Client: A phenylalanine on a helix, with a glutamate and an arginine nearby, marks this site on the toll-interleukin receptor from Cellulosimicrobium.

The target is: MQLYYTADELRRVGGLRAGAAESKMLQESFQGRYRTAFDIFLSHSSLDAAVIYGLKRLLEGQGLSVYVDWVNDPELDRSRVSAATAERLRVRMTASHSLVYATSRAASQSRWMPWELGYFDGKRGPDKVAVCPIEDGSDSKGQEYLDLYRKVEKSSLGGAPIVSNRMRTSSTTLRSFARAA

The starting minibinder, 67 residues long, is: SEQEERFEQRLIEVGLKARRLIRSGKISQDQYDRIFDRIFDTADRLSAGAPPEEIERLISELERELQ

Co-folded model of the target and the binder:
């Protein structure tokens, strides 16, 4: 049994090809600007639209509202984000109770932590941040600085997603994590 | 309204094109960010009831710029 969700299973959950998923997520990014609250701000890097859409659907299946930022391109230098774009993202993060950062384990040669993680951690604390590693068939070199945060995992009992601390000595359901006071 | 839906669909298409351009290296991150700032500003004006001719002008400018 895999500890983390795989890209393939998330594509199956989403059920859309990459192009359709991208269009859907952009449309939902526009529509999301009218919402005043989300349970989860879903930040992501190194994962395609079909995978992220599948993850969004999986999280929503837990009864949670999820904002996905598909506008900002994590493949480029995030230190040069415009003031207007940064403000838009800050507004959406402020409207969100928790942040989940989805990333490919193979692509995690990261020289950059997404600034969203630092901002959200600084604003709401590390207990409101979880990393969601996605298995995509490559090696599993970890990102050491992401070890500060709890991880989204598949339940060993086959149930709802869980969030575990670094040492895996305690866990809670994803829903409890996203809704915790 | 039907006109608002058509305007929104055109803004989505501009956004999809901008994403293709940045991924292929044809525009910079700064250019991409400014395009999306204009997209969201236009969407906000549309939601606020701006005259259709103003929305048309803003969208047409974006469409021409991205060619």
């Amino acid at each position: 049994m895999q500890l983390y969700y795989t890209a393939d299973e998330l594509r199956r959950v989403g059920g859309l090809r990459a192009g359709a998923a991208e269009s859907k997520m952009l449309q939902e990014s526009f529509q999301g600007r009218y919402r005043t609250a989300f349970d989860i701000f879903l930040s992501h890097s190194s994962l395609d639209a079909a995978v992220i859409y599948g993850l969004k659907r999986l999280l929503e299946g837990q009864g949670l509202s999820v904002y996905v930022d598909w506008v900002n391109d994590p493949e480029l230098d995030r230190s040069r984000v415009s003031a207007a774009t940064a403000e838009r993202l800050r507004v959406r993060m402020t409207a969100s109770h928790s942040l989940v950062y989805a990333t490919s384990r193979a692509a995690s040669q990261s020289r950059w932590m997404p600034w969203e993680l630092g901002y959200f951690d600084g604003k709401r604390g590390p207990d409101k941040v979880a990393v969601c590693p996605i298995e995509d068939g490559s090696d599993s070199k970890g990102q050491e600085y992401l070890d500060l945060y709890r991880k989204v995992e598949k339940s060993s009992l086959g149930g709802a997603p869980i969030v575990s601390n670094r040492m895996r000595t305690s866990s809670t359901t994803l829903r409890s994590f996203a809704r915790a006071a | 309204s039907e006109q608002e839906e058509r305007f929104e669909q055109r803004l989505i298409e501009v956004g999809l094109k901008a994403r293709r351009l940045i991924r292929s290296g044809k525009i910079s991150q700064d250019q991409y960010d400014r395009i999306f700032d204009r997209i969201f500003d236009t969407a906000d004006r549309l939601s606020a009831g701006a005259p259709p001719e103003e929305i048309e002008r803003l969208i047409s400018e974006l469409e021409r710029e991205l060619q």

Consultant: The structures and every effect on binding are computed, reflecting how a prediction rates the interface, and are not measurements. Initially, the binder's Ile12 in helix 1 and Ile39 and Phe40 in helix 2 surround that phenylalanine, target Phe30. Binder Arg19 and Arg23 pair with target Glu22.

Client: What does valine in place of the binder's Asp33 do?

Consultant: The design ranks about level with the start, which remains our template. This helix 2 position loses its hydrogen bond to the backbone of target Ser82 but still rests against that residue, so the bond seems dispensable.

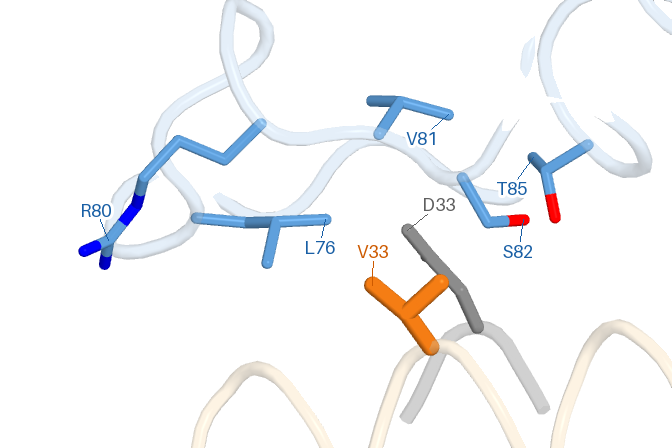
Valine in place of Asp33 near target Ser82, with the old side chain gray, the new one orange and target residues blue. Only one of the repeated predictions is pictured each time, with dashes for its possible hydrogen bonds; the text goes by what most predictions agree on, which may be fewer bonds.

Client: And tyrosine in place of Ile12, with leucine in place of Phe40?

Consultant: That underperforms in silico. Both original residues touch target Phe30, and the mutant has no reliable placement. Disturbed packing is plausible, but either mutation could be responsible.

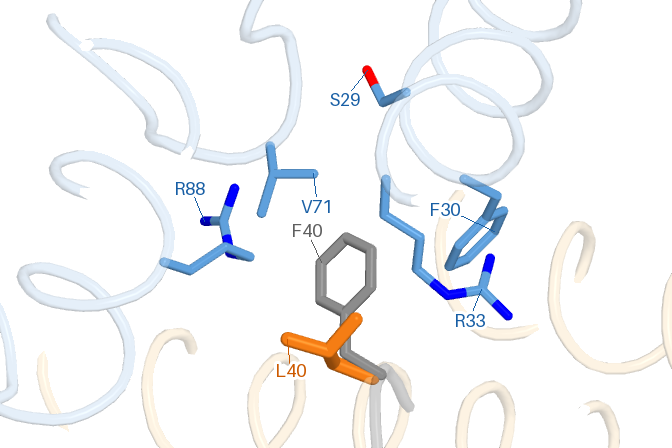
Leucine in place of Phe40, overlaid on the template's pose near target Phe30 and Arg33.

Client: What about tyrosine in place of Asp44?

Consultant: The ranking hardly moves, so the template stays. The aspartate's salt bridge from helix 2 to target Arg33 disappears and tyrosine finds no lasting partner, suggesting that the bridge contributes little.

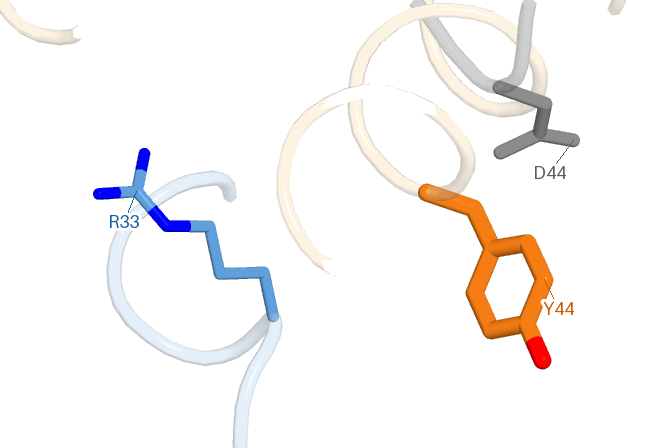
Tyrosine in place of Asp44 beside target Arg33.

Client: Methionine in place of Leu16, with tryptophan in place of Phe40?

Consultant: This comes out ahead in the prediction and becomes the template. On helix 1, methionine keeps leucine's contacts with target Glu22 and Ser23 but loses Leu26. The larger tryptophan ring retains target Phe30, Arg33 and Arg88, trading Val71 for Ser29. This design cannot separate the two contributions.

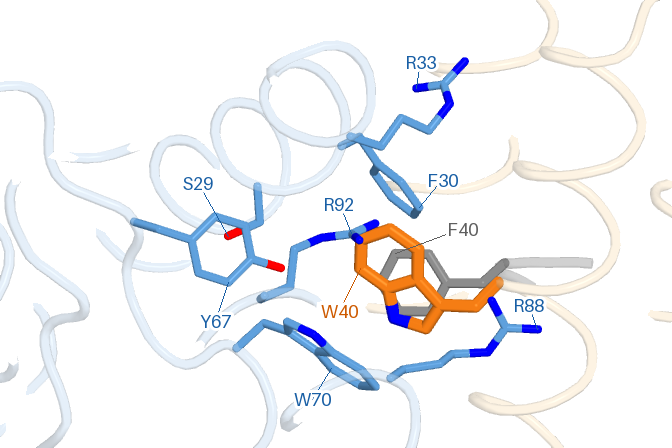
Tryptophan in place of Phe40 among target Ser29, Phe30, Arg33 and Arg88.

Client: Suppose we put phenylalanine in place of Trp40.

Consultant: It ranks far lower. Tryptophan's packing around target Phe30 and Arg33 gives way to an uncertain pose, so with Met16 present, this template apparently depends on the larger ring.

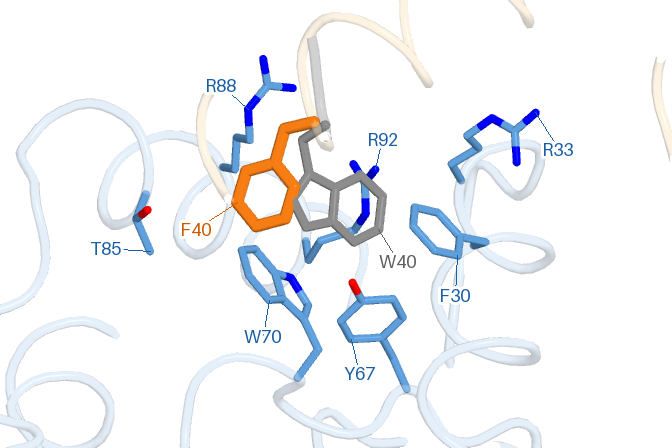
Phenylalanine in place of Trp40, overlaid on the template's pose near target Phe30 and Arg88.

Client: How does histidine in place of Ala43 fare?

Consultant: It outperforms the template in silico and is carried forward. Alanine, on helix 2, touches target Phe30 and Arg33; histidine touches just Phe30, perhaps benefiting from ring-to-ring packing. The binder also shifts: its Arg19 hydrogen-bonds to the backbone of target Pro74, while its Tyr32 and Phe36 reach target Glu75 and Leu26, respectively.

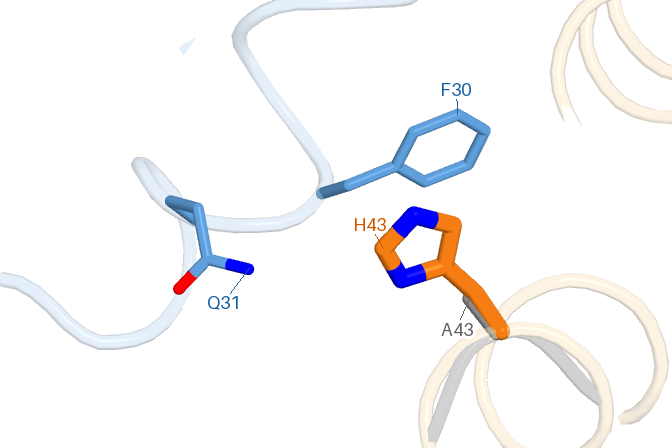
Histidine in place of Ala43 near target Phe30, with the old binder overlaid on the new pose.

Client: Phenylalanine in place of Ile12, glutamate in place of Arg19 and alanine in place of Trp40?

Consultant: The design falls far behind in the prediction, with no dependable pose. Glutamate could repel target Glu22, arginine's former partner, and alanine probably cannot replace tryptophan's packing against target Arg33, Pro74 and Glu75. Neither effect is isolated from the added bulk at position 12.

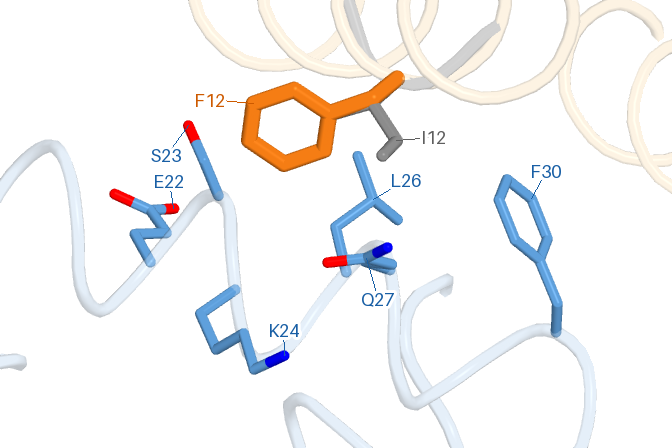
Phenylalanine in place of Ile12, overlaid on the template's pose near target Gln27 and Phe30.

Client: What does phenylalanine in place of Trp40 do on this template?

Consultant: Here it ranks higher and is kept. Phenylalanine retains target Arg33 and Pro74 and exchanges Glu75 for Phe30. The same mutation ranks far lower without binder His43, so the shifted pose probably changes which ring fits.

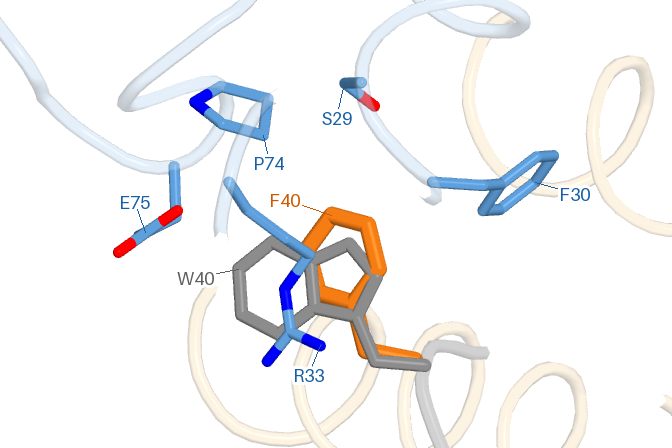
Phenylalanine in place of Trp40 among target Phe30, Arg33 and Pro74.

Client: Valine in place of Met16, glutamate in place of Arg23 and phenylalanine in place of Tyr32?

Consultant: Together they underperform in silico. The shorter valine loses target Ser23 and Leu26, and position 32 moves from target Glu75 to Val71. Glutamate puts a like charge beside target Glu22, which a new salt bridge from binder Arg20 may not offset.

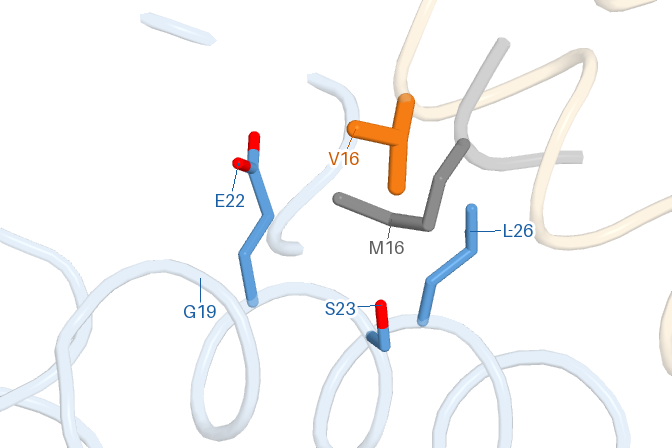
Valine in place of Met16 near target Glu22, Ser23 and Leu26.

Client: Serine in place of Gln9, phenylalanine in place of Tyr32 and tyrosine in place of Phe36?

Consultant: The prediction puts this design ahead, and all three enter the template. Position 9 has no stable target contact either way, and position 32 stays against target Glu75. On helix 2, Tyr36 keeps target Leu26 and adds the loop residues Pro74 and Glu75. That wider reach may help, though no design tests it alone.

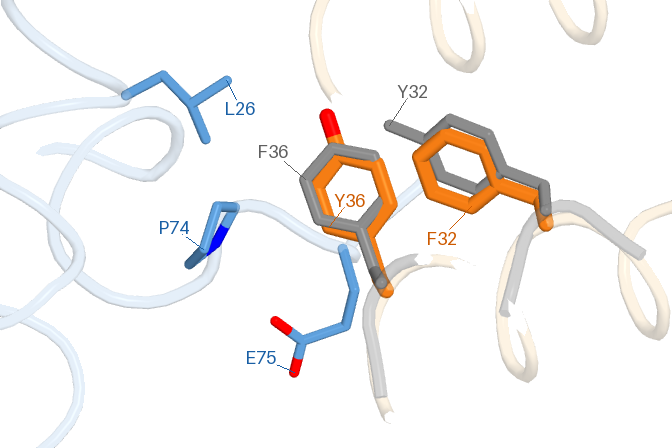
Tyrosine in place of Phe36 and phenylalanine in place of Tyr32 near target Leu26, Pro74 and Glu75.

Client: And glutamine in place of Phe40?

Consultant: It ranks much lower. The ring's contacts with target Phe30, Arg33 and Pro74 give way to one with Tyr34. The binder shifts, and its Arg23 loses target Glu22. A flexible polar side chain seems a poor substitute in this aromatic cluster.

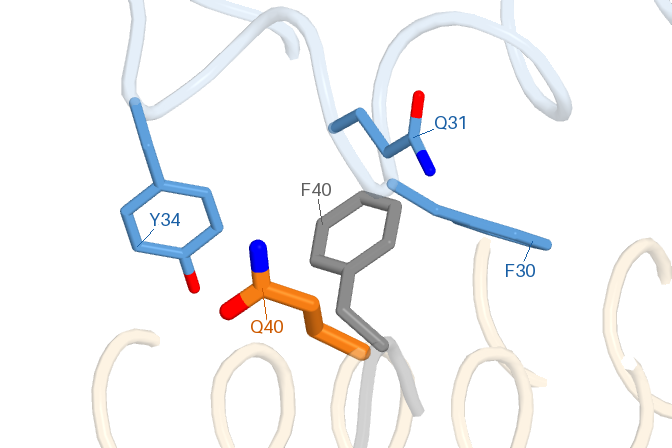
Glutamine in place of Phe40 near target Phe30 and Tyr34, with the old binder overlaid on the new pose.

Client: Phenylalanine in place of Leu11, tyrosine in place of Ile12 and isoleucine in place of Met16?

Consultant: This underperforms badly in silico and cannot be placed reliably. Binder Ile12 and Met16 lie along the target helix from Glu22 to Phe30, which binder Leu11 only grazes. Added bulk and branching might spoil that fit.

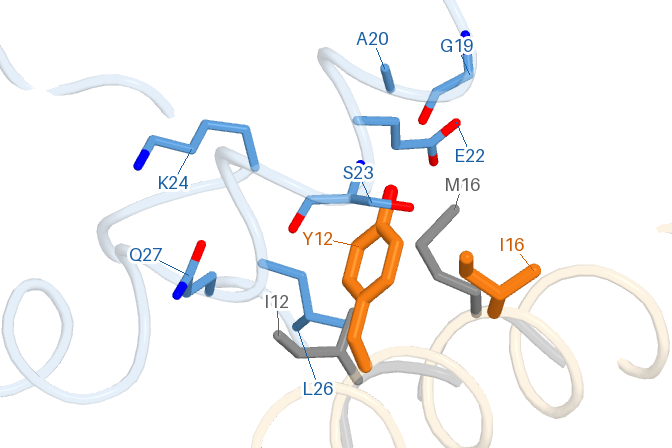
Tyrosine in place of Ile12 and isoleucine in place of Met16, overlaid on the template's pose near target Ser23 and Leu26.

Client: Methionine in place of Leu11, asparagine in place of Arg23 and histidine in place of Phe40?

Consultant: That comes out far behind in the prediction, its pose unresolved. Asparagine lacks the charge for target Glu22, and histidine offers target Phe30 a smaller, more polar ring. Either could matter.

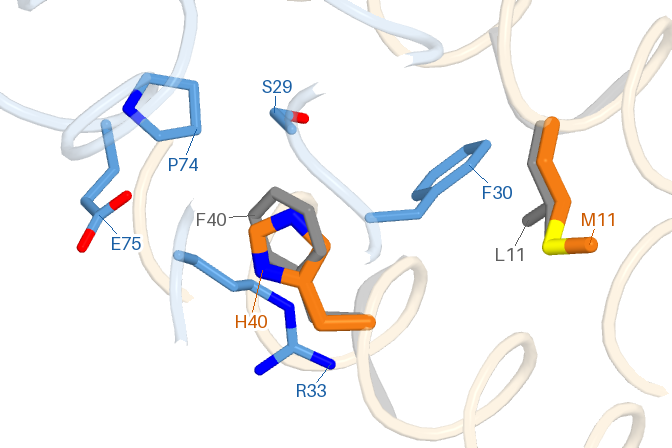
Histidine in place of Phe40 and methionine in place of Leu11 near target Phe30 and Arg33.

Client: Threonine in place of Met16, valine in place of Arg19 and asparagine in place of Gln29?

Consultant: The design ranks far lower, without a trustworthy pose. Valine cannot reproduce arginine's bonds to target Glu22 and Pro74, although the shorter side chains at 16 and 29 may also contribute.

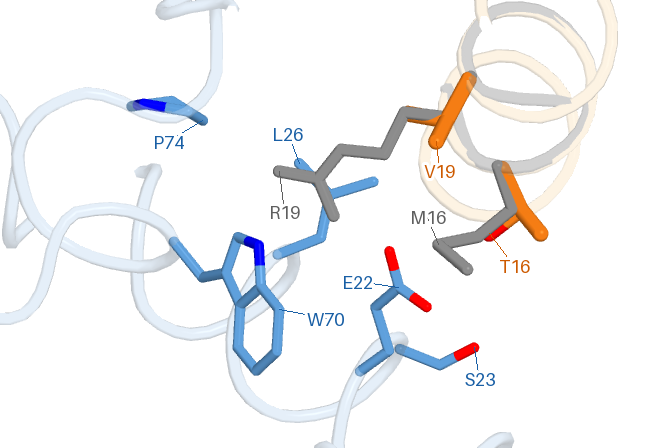
Valine in place of Arg19 and threonine in place of Met16, overlaid on the template's pose near target Glu22 and Pro74.

Client: What about lysine in place of Gln29?

Consultant: It roughly ties in silico and is not kept. Glutamine, on helix 2, only brushes target Glu75, Asp77 and Arg80. Lysine adds a hydrogen bond to the Glu75 backbone without evident benefit.

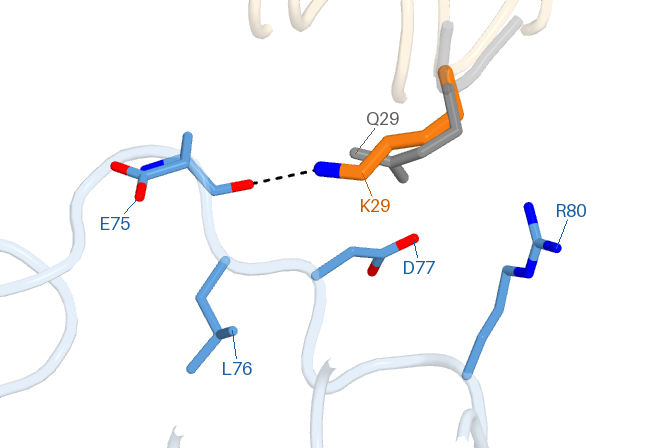
Lysine in place of Gln29 near target Glu75, Asp77 and Arg80.

Client: And methionine in place of Gln29?

Consultant: It comes out far behind in the prediction, with no convincing placement. A hydrophobic side chain may suit that charged loop poorly, but glutamine's faint contacts do not explain so large a drop.

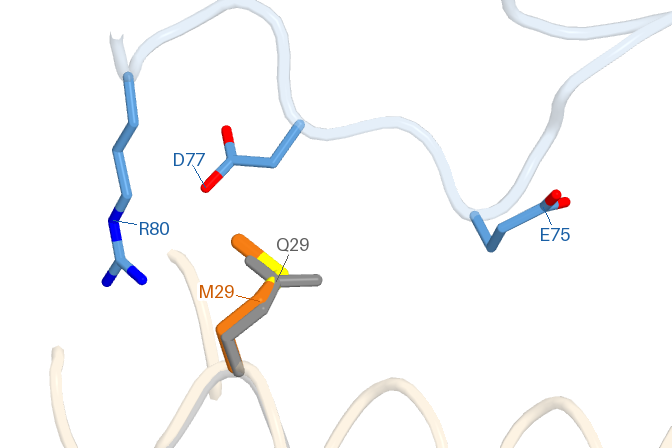
Methionine in place of Gln29, overlaid on the template's pose near target Glu75, Asp77 and Arg80.

Client: Histidine in place of Ile12, lysine in place of Arg19 and asparagine in place of Arg23?

Consultant: In silico it underperforms heavily, and its pose is uncertain. Both arginines facing target Glu22 change while a polar ring replaces isoleucine beside target Phe30, so charge pairing and packing may both suffer.

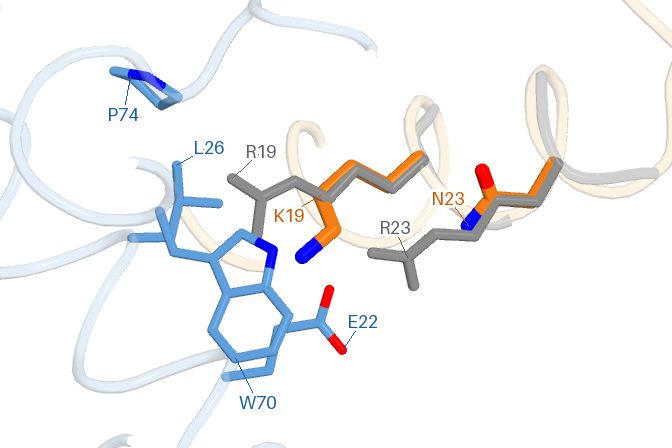
Lysine in place of Arg19 and asparagine in place of Arg23, overlaid on the template's pose near target Glu22.

Client: Phenylalanine in place of Met16, arginine in place of Phe32 and leucine in place of His43?

Consultant: It ranks far lower, with no settled pose. The original residues touch target Leu26, Glu75 and Phe30, respectively, so the cause could lie in any of three regions.

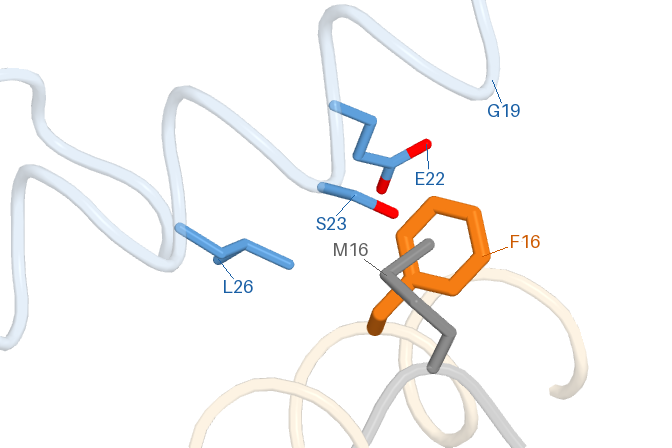
Phenylalanine in place of Met16, overlaid on the template's pose near target Glu22 and Leu26.

Client: Which design is best overall?

Consultant: The template carrying Ser9, Met16, Phe32, Tyr36 and His43 ranks far higher than the start, with a confidently predicted interface.

Its sequence is: SEQEERFESRLIEVGMKARRLIRSGKISQDQFDRIYDRIFDTHDRLSAGAPPEEIERLISELERELQ

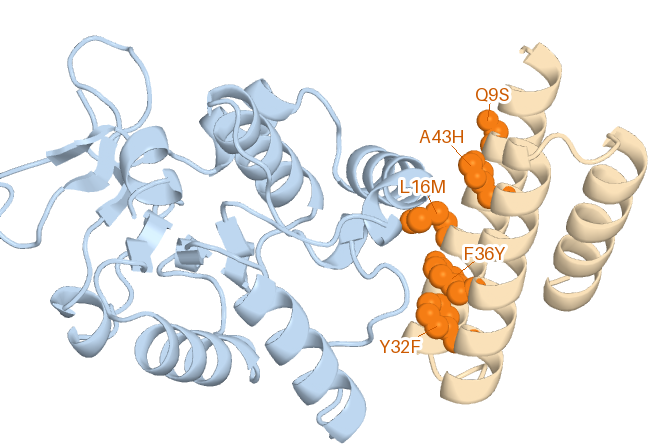
The final complex, with the target pale blue, the binder pale orange and side chains that differ from the start as orange spheres.

Client: What does this target want from a binder?

Consultant: The predictions favor enclosing target Phe30 with the binder's aliphatic Ile12 and Ile39 and rings at 40 and 43, with phenylalanine preferred at 40 once His43 is present. They favor arginines at 19 and 23 facing target Glu22, methionine at 16 along the target helix, and aromatics at 32 and 36 against the target's Pro74 and Glu75 loop, though that evidence comes from combined mutations. They disfavor glutamine at 40 and methionine at 29 and, less certainly, small or polar alternatives at 40, rings at 12, beta-branched residues at 16 and negative charge beside target Glu22.